# Mutating an antibody against an Aeromicrobium Asp23/Gls24 protein

The target was an Asp23/Gls24 family envelope stress response protein from Aeromicrobium.

Target sequence: MDPGRRAVETREAGYVRVGERLVGAEGVQHVVLEVVRHGSDGVTLLLGRLHGDEVRELLRRELGPDEPVRVRVDVGPTT

Starting Fv (chains H: and L:, each numbered sequentially; target residues carry no prefix): VH: EVQLVESGGGLMRPGGSLKLSCAASGFTLIDYGMSWVRQTPEKRLEWVAYILRNMSYTYYADTEKGRFTISRDNAKNTLYLQLSSLKIEDTAMYYCVREGSRYKYFEYWGQGTSVTVSS VL: DIKMTQSPSSMYASLGERVTFTCKASQDVYNNLSWFQQRPGKSPKTLIYRATNLDDGVPSRFSGSGSGQDYSLTISSLEYEDMGVYFCLQGYLFPQTFGGGTKLELK

The two are predicted to dock like this:
Amino acid sequence: MDPGRRAVETREAGYVRVGERLVGAEGVQHVVLEVVRHGSDGVTLLLGRLHGDEVRELLRRELGPDEPVRVRVDVGPTT
Amino acid sequence: EVQLVESGGGLMRPGGSLKLSCAASGFTLIDYGMSWVRQTPEKRLEWVAYILRNMSYTYYADTEKGRFTISRDNAKNTLYLQLSSLKIEDTAMYYCVREGSRYKYFEYWGQGTSVTVSS
Amino acid sequence: DIKMTQSPSSMYASLGERVTFTCKASQDVYNNLSWFQQRPGKSPKTLIYRATNLDDGVPSRFSGSGSGQDYSLTISSLEYEDMGVYFCLQGYLFPQTFGGGTKLELK
């Protein structure tokens, strides 16, 4: 229950990389599986919704390039 | 020109196994996400399995987990679906589908290969 | 899973009529909505992507509308080649799911 143990950074969606974990509502995390950049039109992300350390659902997000996302920075991108 | 050609379907009994193939031409298979989609005799369309472009990440419909395996052979530019422990409800036309991005899902479909499972 | 409900399940219509099919999602799909046409004996073919965009080569008599959970496909003036089954698809959440289809037949 200590969110401070898991460092989180707010970042523009255009700078998200494959393997990073995004933190959403209620602490739900998604691992970034694919990034497709559309220049000024934004990005398409393929996300794996995490249940613990297991990816159980996939979904797609279409985001503006400046759209803020919360990224975990205490774990590196998965290689 | 993009083409997808499925093969390997046939008549099977419950409990059997079958490997479907999808030969791709006009594009390099590893550069795209690929899916298998099936159409039941009742004409319902059901997504079955997905394989991620550039990576060997796979994802399956819940009803198919543990029984089906999606894979690809990059040297042959061919997608596969291994069907195991076949059930009567697996009877369908199986389509190989290239996934798009930017909202263009299932943008290219093969002609399909028929699988019939009956006692 | 996101359930897609299409209406009607079948429809008879005359050449030149305007027809509309609907597709309702059980939750917002954020315009990740496609429409497919399946002519008899053929594989499905994309008509519409992103709810409203015509795919290449699709006649302008086809149009898509809607957002959120509610989407529609309209054929402004029916032609003989338009007979077949129409499916909607949500591509937002896996498993990607189709509606049950609308069969269009000549009256």

All structures and effects on binding were computed, not measured.

## Step 1. H:E99->S

H:E99, in CDR-H3, formed a salt bridge with the target's R60. The serine variant was predicted to bind more weakly than the parent, the best design so far. It could not be placed reliably on the target, probably because a short, neutral side chain cannot balance the arginine's charge.

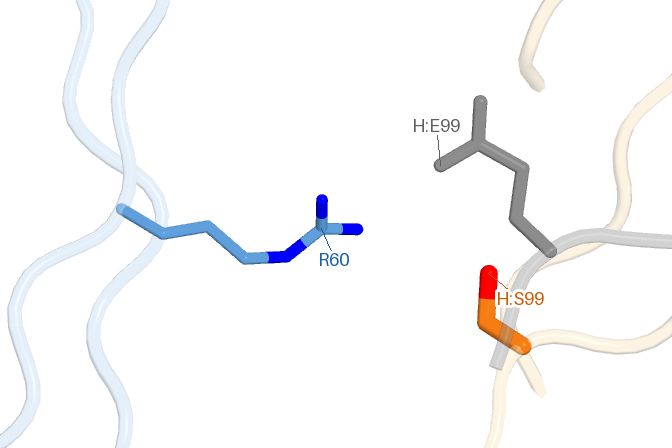
H:E99->S near R60, with the old side chain gray, the new one orange and the target blue. Dashes in these pictures mark polar contacts in a single prediction; the text follows the consensus of the predictions, so the two can differ.

## Step 2. L:F94->W

L:F94, in CDR-L3, lay against L46, L58 and R60 and shared a backbone hydrogen bond with L58. With tryptophan, predicted binding stayed about where it was, and the parent was retained. The indole kept these contacts and added L59, while the heavy chain gained others. Either aromatic ring apparently covered the leucines adequately.

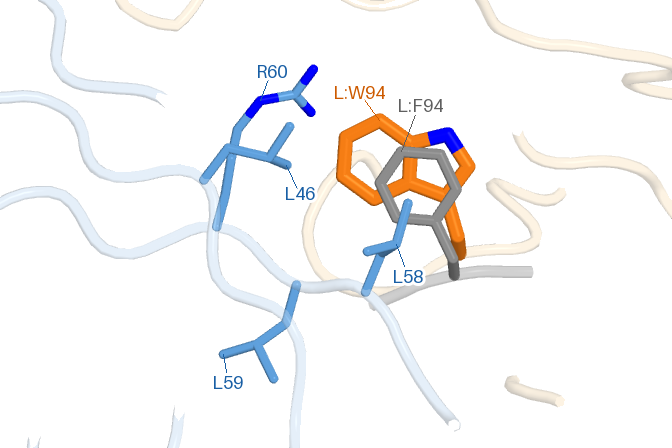
L:F94->W with L46, L58, L59 and R60.

## Step 3. H:R102->Q

H:R102 rested on H38 and made a salt bridge with D41. The model indicated that glutamine strengthened the interface, and this variant became the parent. H:Q102 only grazed V36, R37 and H38, but hydrogen bonds appeared from H:Y103 to the D41 backbone, H:Y105 to E62 and L:Q96 to R60. The smaller residue may have let its neighbors settle more favorably.

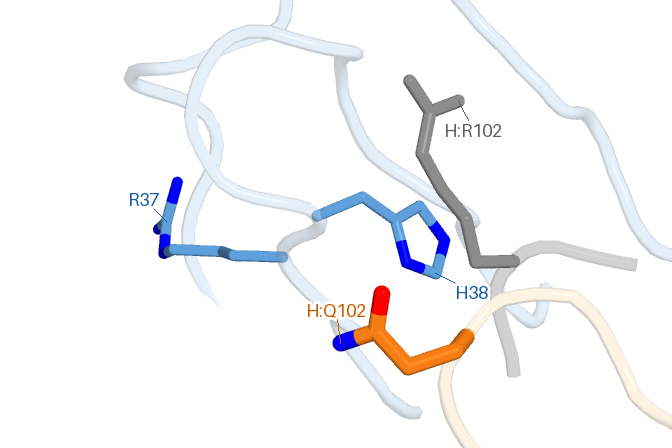
H:R102->Q with R37 and H38, the old binder superimposed on the new pose.

## Step 4. L:Q96->L

L:Q96 hydrogen-bonded to R60. The leucine variant was a roughly equivalent binder in the prediction and was not adopted. Leucine hardly reached R60, and H:Y103 lost its bond to D41, so neither bond seemed essential.

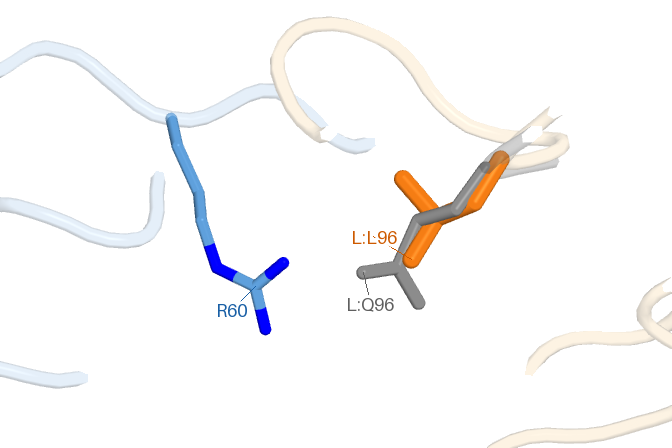
L:Q96->L beside R60.

## Step 5. L:Y92->Q

L:Y92 leaned on L59 and R60, its backbone bonded to that of R60. With glutamine, predicted binding got worse. The backbone bond survived and another hydrogen bond to R60 formed, but the packing vanished, as did the bonds from H:Y59 to R56 and H:Y103 to D41. A polar contact was apparently a poor substitute for the ring's surface.

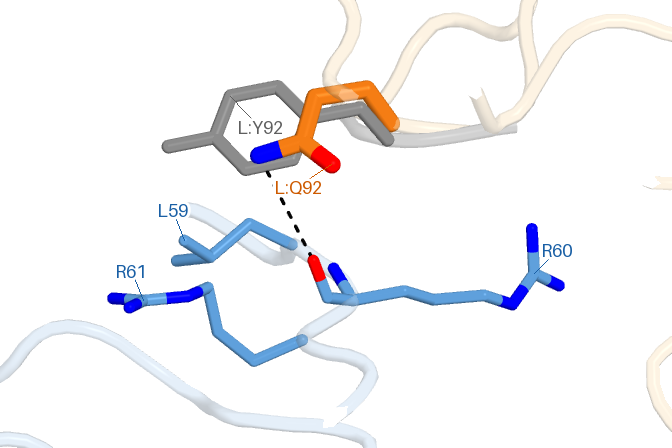
L:Y92->Q with L59, R60 and R61.

## Step 6. H:R53->Y + H:Y103->E

H:R53, in CDR-H2, formed a salt bridge with E34; H:Y103 contacted H38 and E62 and bonded to the D41 backbone. In the model, the pair greatly weakened the interface. H:Y53 lay against E34 and bonded to the V35 backbone, while H:E103 merely brushed H38. Losing a charge pair and putting an acid near D41 and E62 could both have contributed.

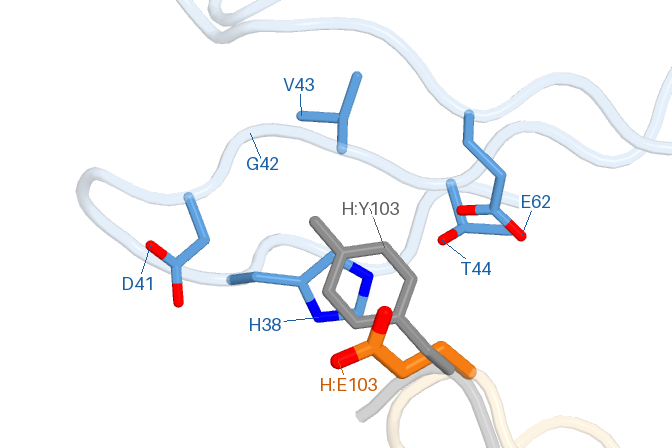
H:Y103->E with H38, D41, G42, V43, T44 and E62.

## Step 7. L:G91->D

L:G91 hydrogen-bonded to R60 through its backbone. The aspartate variant was predicted to bind far more weakly than the parent. No dependable binding arrangement emerged. Although opposite in charge to R60, the carboxylate may have been hard to accommodate in a confined spot.

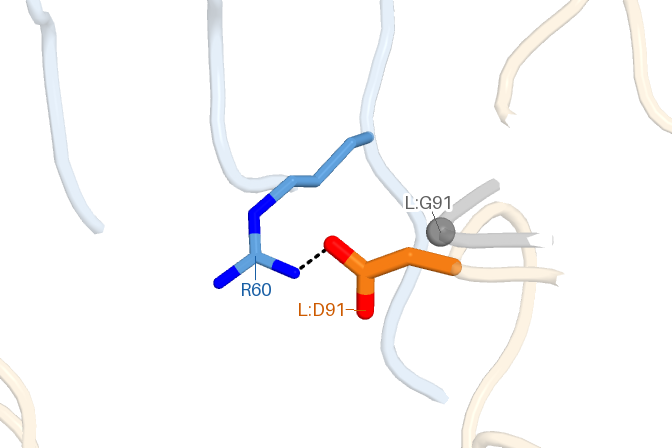
L:G91->D beside R60.

## Step 8. L:N32->K + L:R50->Y

L:N32, in CDR-L1, skimmed R60 and E62, and L:R50, in CDR-L2, formed a salt bridge with E62. With both replaced, predicted binding got much worse. The complex was too uncertain to interpret, though removing the bridge and bringing lysine near R60 were both plausible costs.

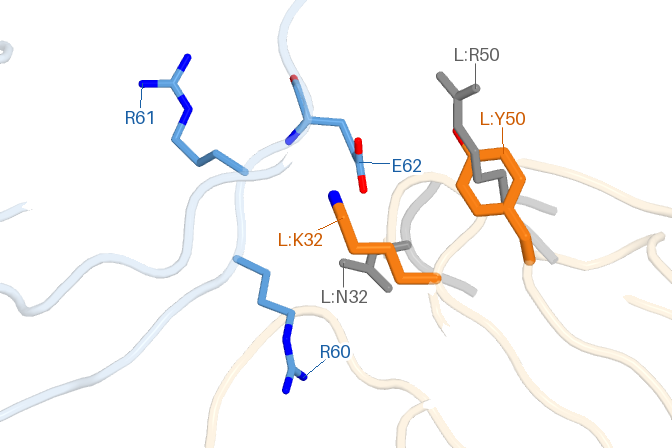
L:N32->K + L:R50->Y with R60, R61 and E62.

## Step 9. H:Y57->I + L:Y92->E

H:Y57 touched L33, while L:Y92 covered L59 and R60. The model had this pair weakening the interface severely and offered no trustworthy placement. Losing the L:Y92 ring was a likely contributor, given step 5, but the mutations were not separated.

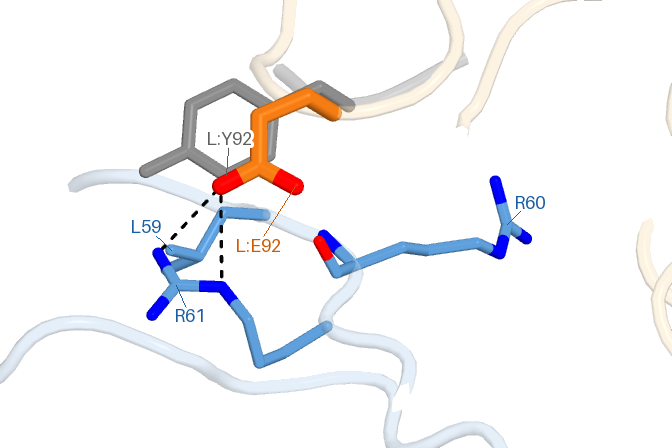
L:Y92->E with L59, R60 and R61.

## Step 10. H:Y59->W + L:G91->S

H:Y59 contacted L58 and bonded to the R56 backbone; L:G91 held R60 through its own backbone. The double variant was a stronger predicted binder and became the parent. H:W59 spread along V55, R56, E57 and L58, and L:S91 preserved the backbone bond, although H:Y103 and H:Y105 lost their bonds to D41 and E62. Broader coverage of the strand may have helped, but neither mutation was tested alone.

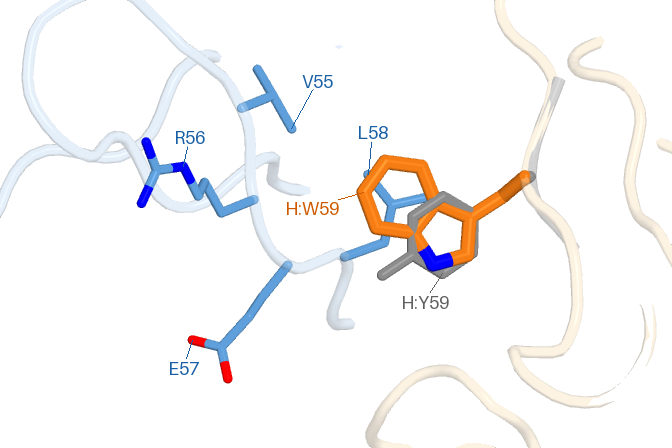
H:Y59->W with V55, R56, E57 and L58.

## Step 11. L:N32->F

L:N32 now made only glancing contact with E62. With phenylalanine, predicted binding got better, and the mutation was carried forward. The ring nestled against T44, R60, R61 and E62. It probably filled underused space, since even charged residues offer nonpolar stems for packing.

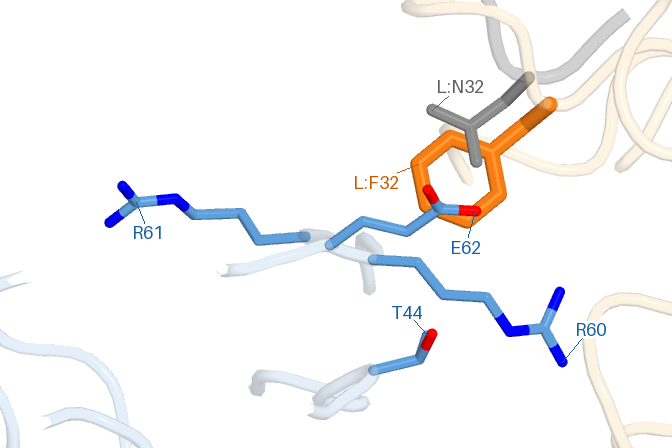
L:N32->F with T44, R60, R61 and E62.

## Step 12. L:R50->F + L:Y92->R

L:R50 paired with E62, and L:Y92 lay over L59 and R60. According to the model, the combination weakened the interface. L:F50 touched E62 without balancing its charge, and L:R92 bonded to the R60 backbone but lost the packing. Either loss could have outweighed the new bonds from H:Q102 and H:Y103 to H38.

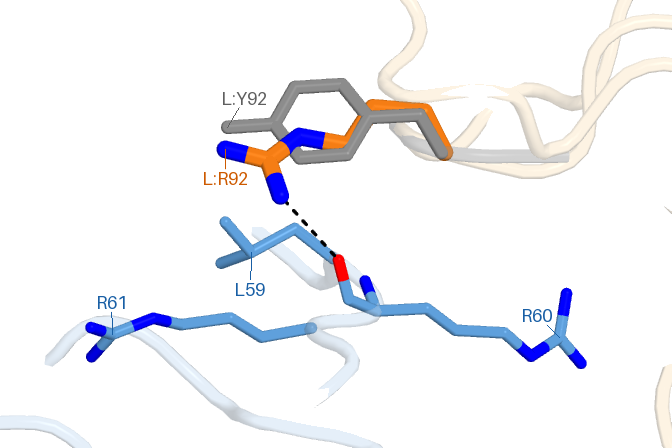
L:Y92->R with L59, R60 and R61.

## Step 13. H:Y103->E

H:Y103 sat against H38 and E62. The glutamate variant, set against the parent, was a weaker predicted binder. H:E103 hydrogen-bonded to H38 and T44 but came close to E62, so repulsion and the missing ring probably cost more than the bonds supplied.

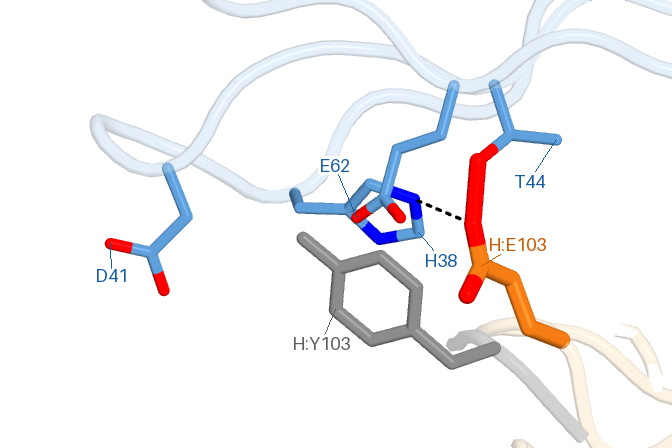
H:Y103->E with H38, D41, T44 and E62.

## Step 14. L:S91->W

L:S91 made a backbone hydrogen bond to R60. With tryptophan, predicted binding declined. The bond persisted and the indole pressed against R60, but H:W59 lost contact with E57. Bulk here may have nudged the binder away from its preferred fit.

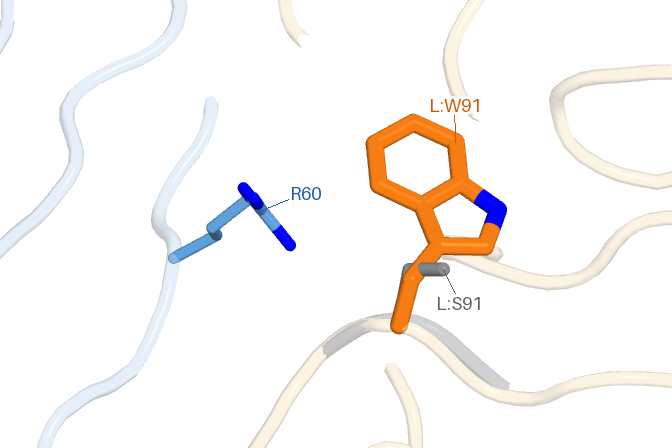
L:S91->W beside R60.

## Step 15. H:E99->W + L:S91->Q

Both original residues engaged R60, H:E99 by a salt bridge and L:S91 through its backbone. The model showed a much weaker interface. L:Q91 kept the bond, but H:W99 scarcely met E34, L46 or R60. H:Y105 gained T44, while H:Y50, H:L52 and H:W59 lost L46, E34 and V55, respectively. The missing charge and added bulk were both likely causes.

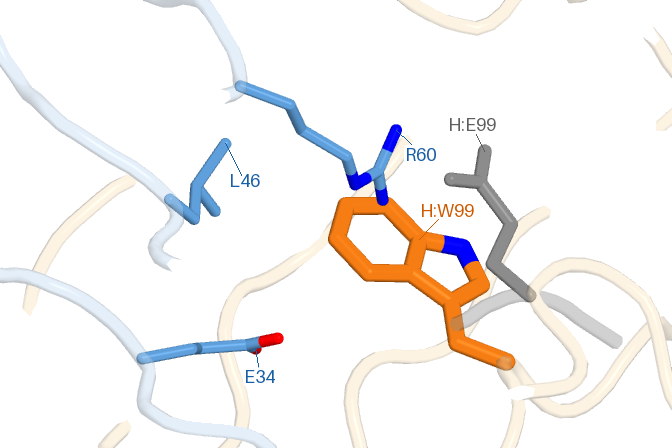
H:E99->W with E34, L46 and R60.

## Step 16. L:R50->D

L:R50 still formed its salt bridge with E62. The aspartate variant was predicted to bind less well than the parent. It put like charges side by side, which new bonds from H:Q102 to H38 and H:Y103 to E62 apparently could not offset.

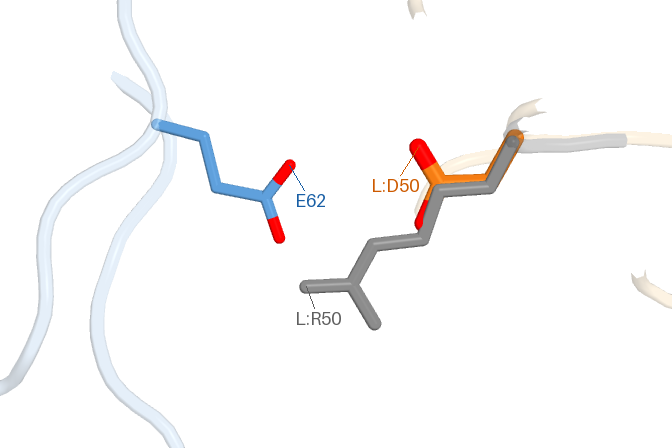
L:R50->D beside E62.

## Step 17. H:Y57->V

H:Y57 contacted L33 and L58. With valine, predicted binding was essentially unchanged, and the parent was kept. Valine only just reached L33, and L:L93 lost contact with E57, suggesting that this ring contributed little.

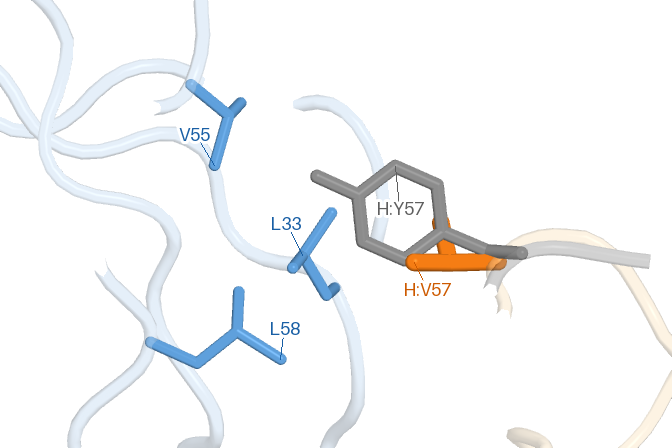
H:Y57->V with L33, V55 and L58.

## What the target favored

The best design came from step 11 and carried H:R102->Q + H:Y59->W + L:G91->S + L:N32->F. Its interface was confidently modelled, and its predicted binding far exceeded that of the starting antibody.

Final sequence: VH: EVQLVESGGGLMRPGGSLKLSCAASGFTLIDYGMSWVRQTPEKRLEWVAYILRNMSYTWYADTEKGRFTISRDNAKNTLYLQLSSLKIEDTAMYYCVREGSQYKYFEYWGQGTSVTVSS VL: DIKMTQSPSSMYASLGERVTFTCKASQDVYNFLSWFQQRPGKSPKTLIYRATNLDDGVPSRFSGSGSGQDYSLTISSLEYEDMGVYFCLQSYLFPQTFGGGTKLELK

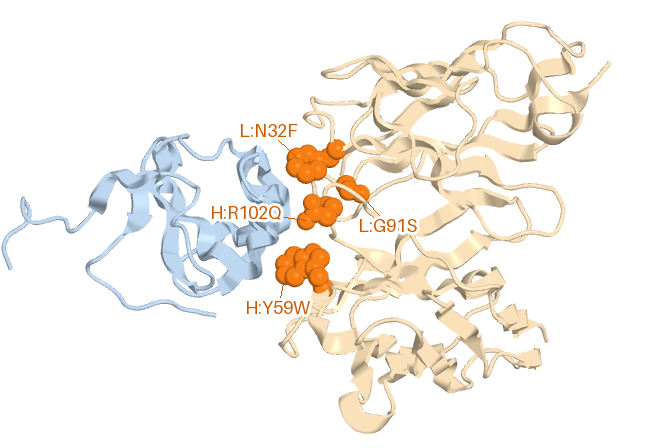
The final complex, with the target pale blue, the binder pale orange and side chains that differ from the start as orange spheres.

Recognition centered on the target strand from V55 to E62, especially R60. The predictions favored an acid at H:99 facing R60 and arginine at L:50 facing E62, with CDR-L3 backbone bonds to L58 and R60. The pairing of H:R53 with E34 was retained but never tested alone.

They also favored aromatic rings at L:32, L:92 and H:103. Phenylalanine or tryptophan served at L:94, and tryptophan at H:59 was preferred in combination with serine at L:91. At H:102, glutamine outperformed arginine despite giving up a salt bridge, while H:57 and L:96 tolerated the single aliphatic replacements tried.

The predictions argued against acids near E62, anything larger than serine at L:91, and trading well-seated rings for extra hydrogen bonds.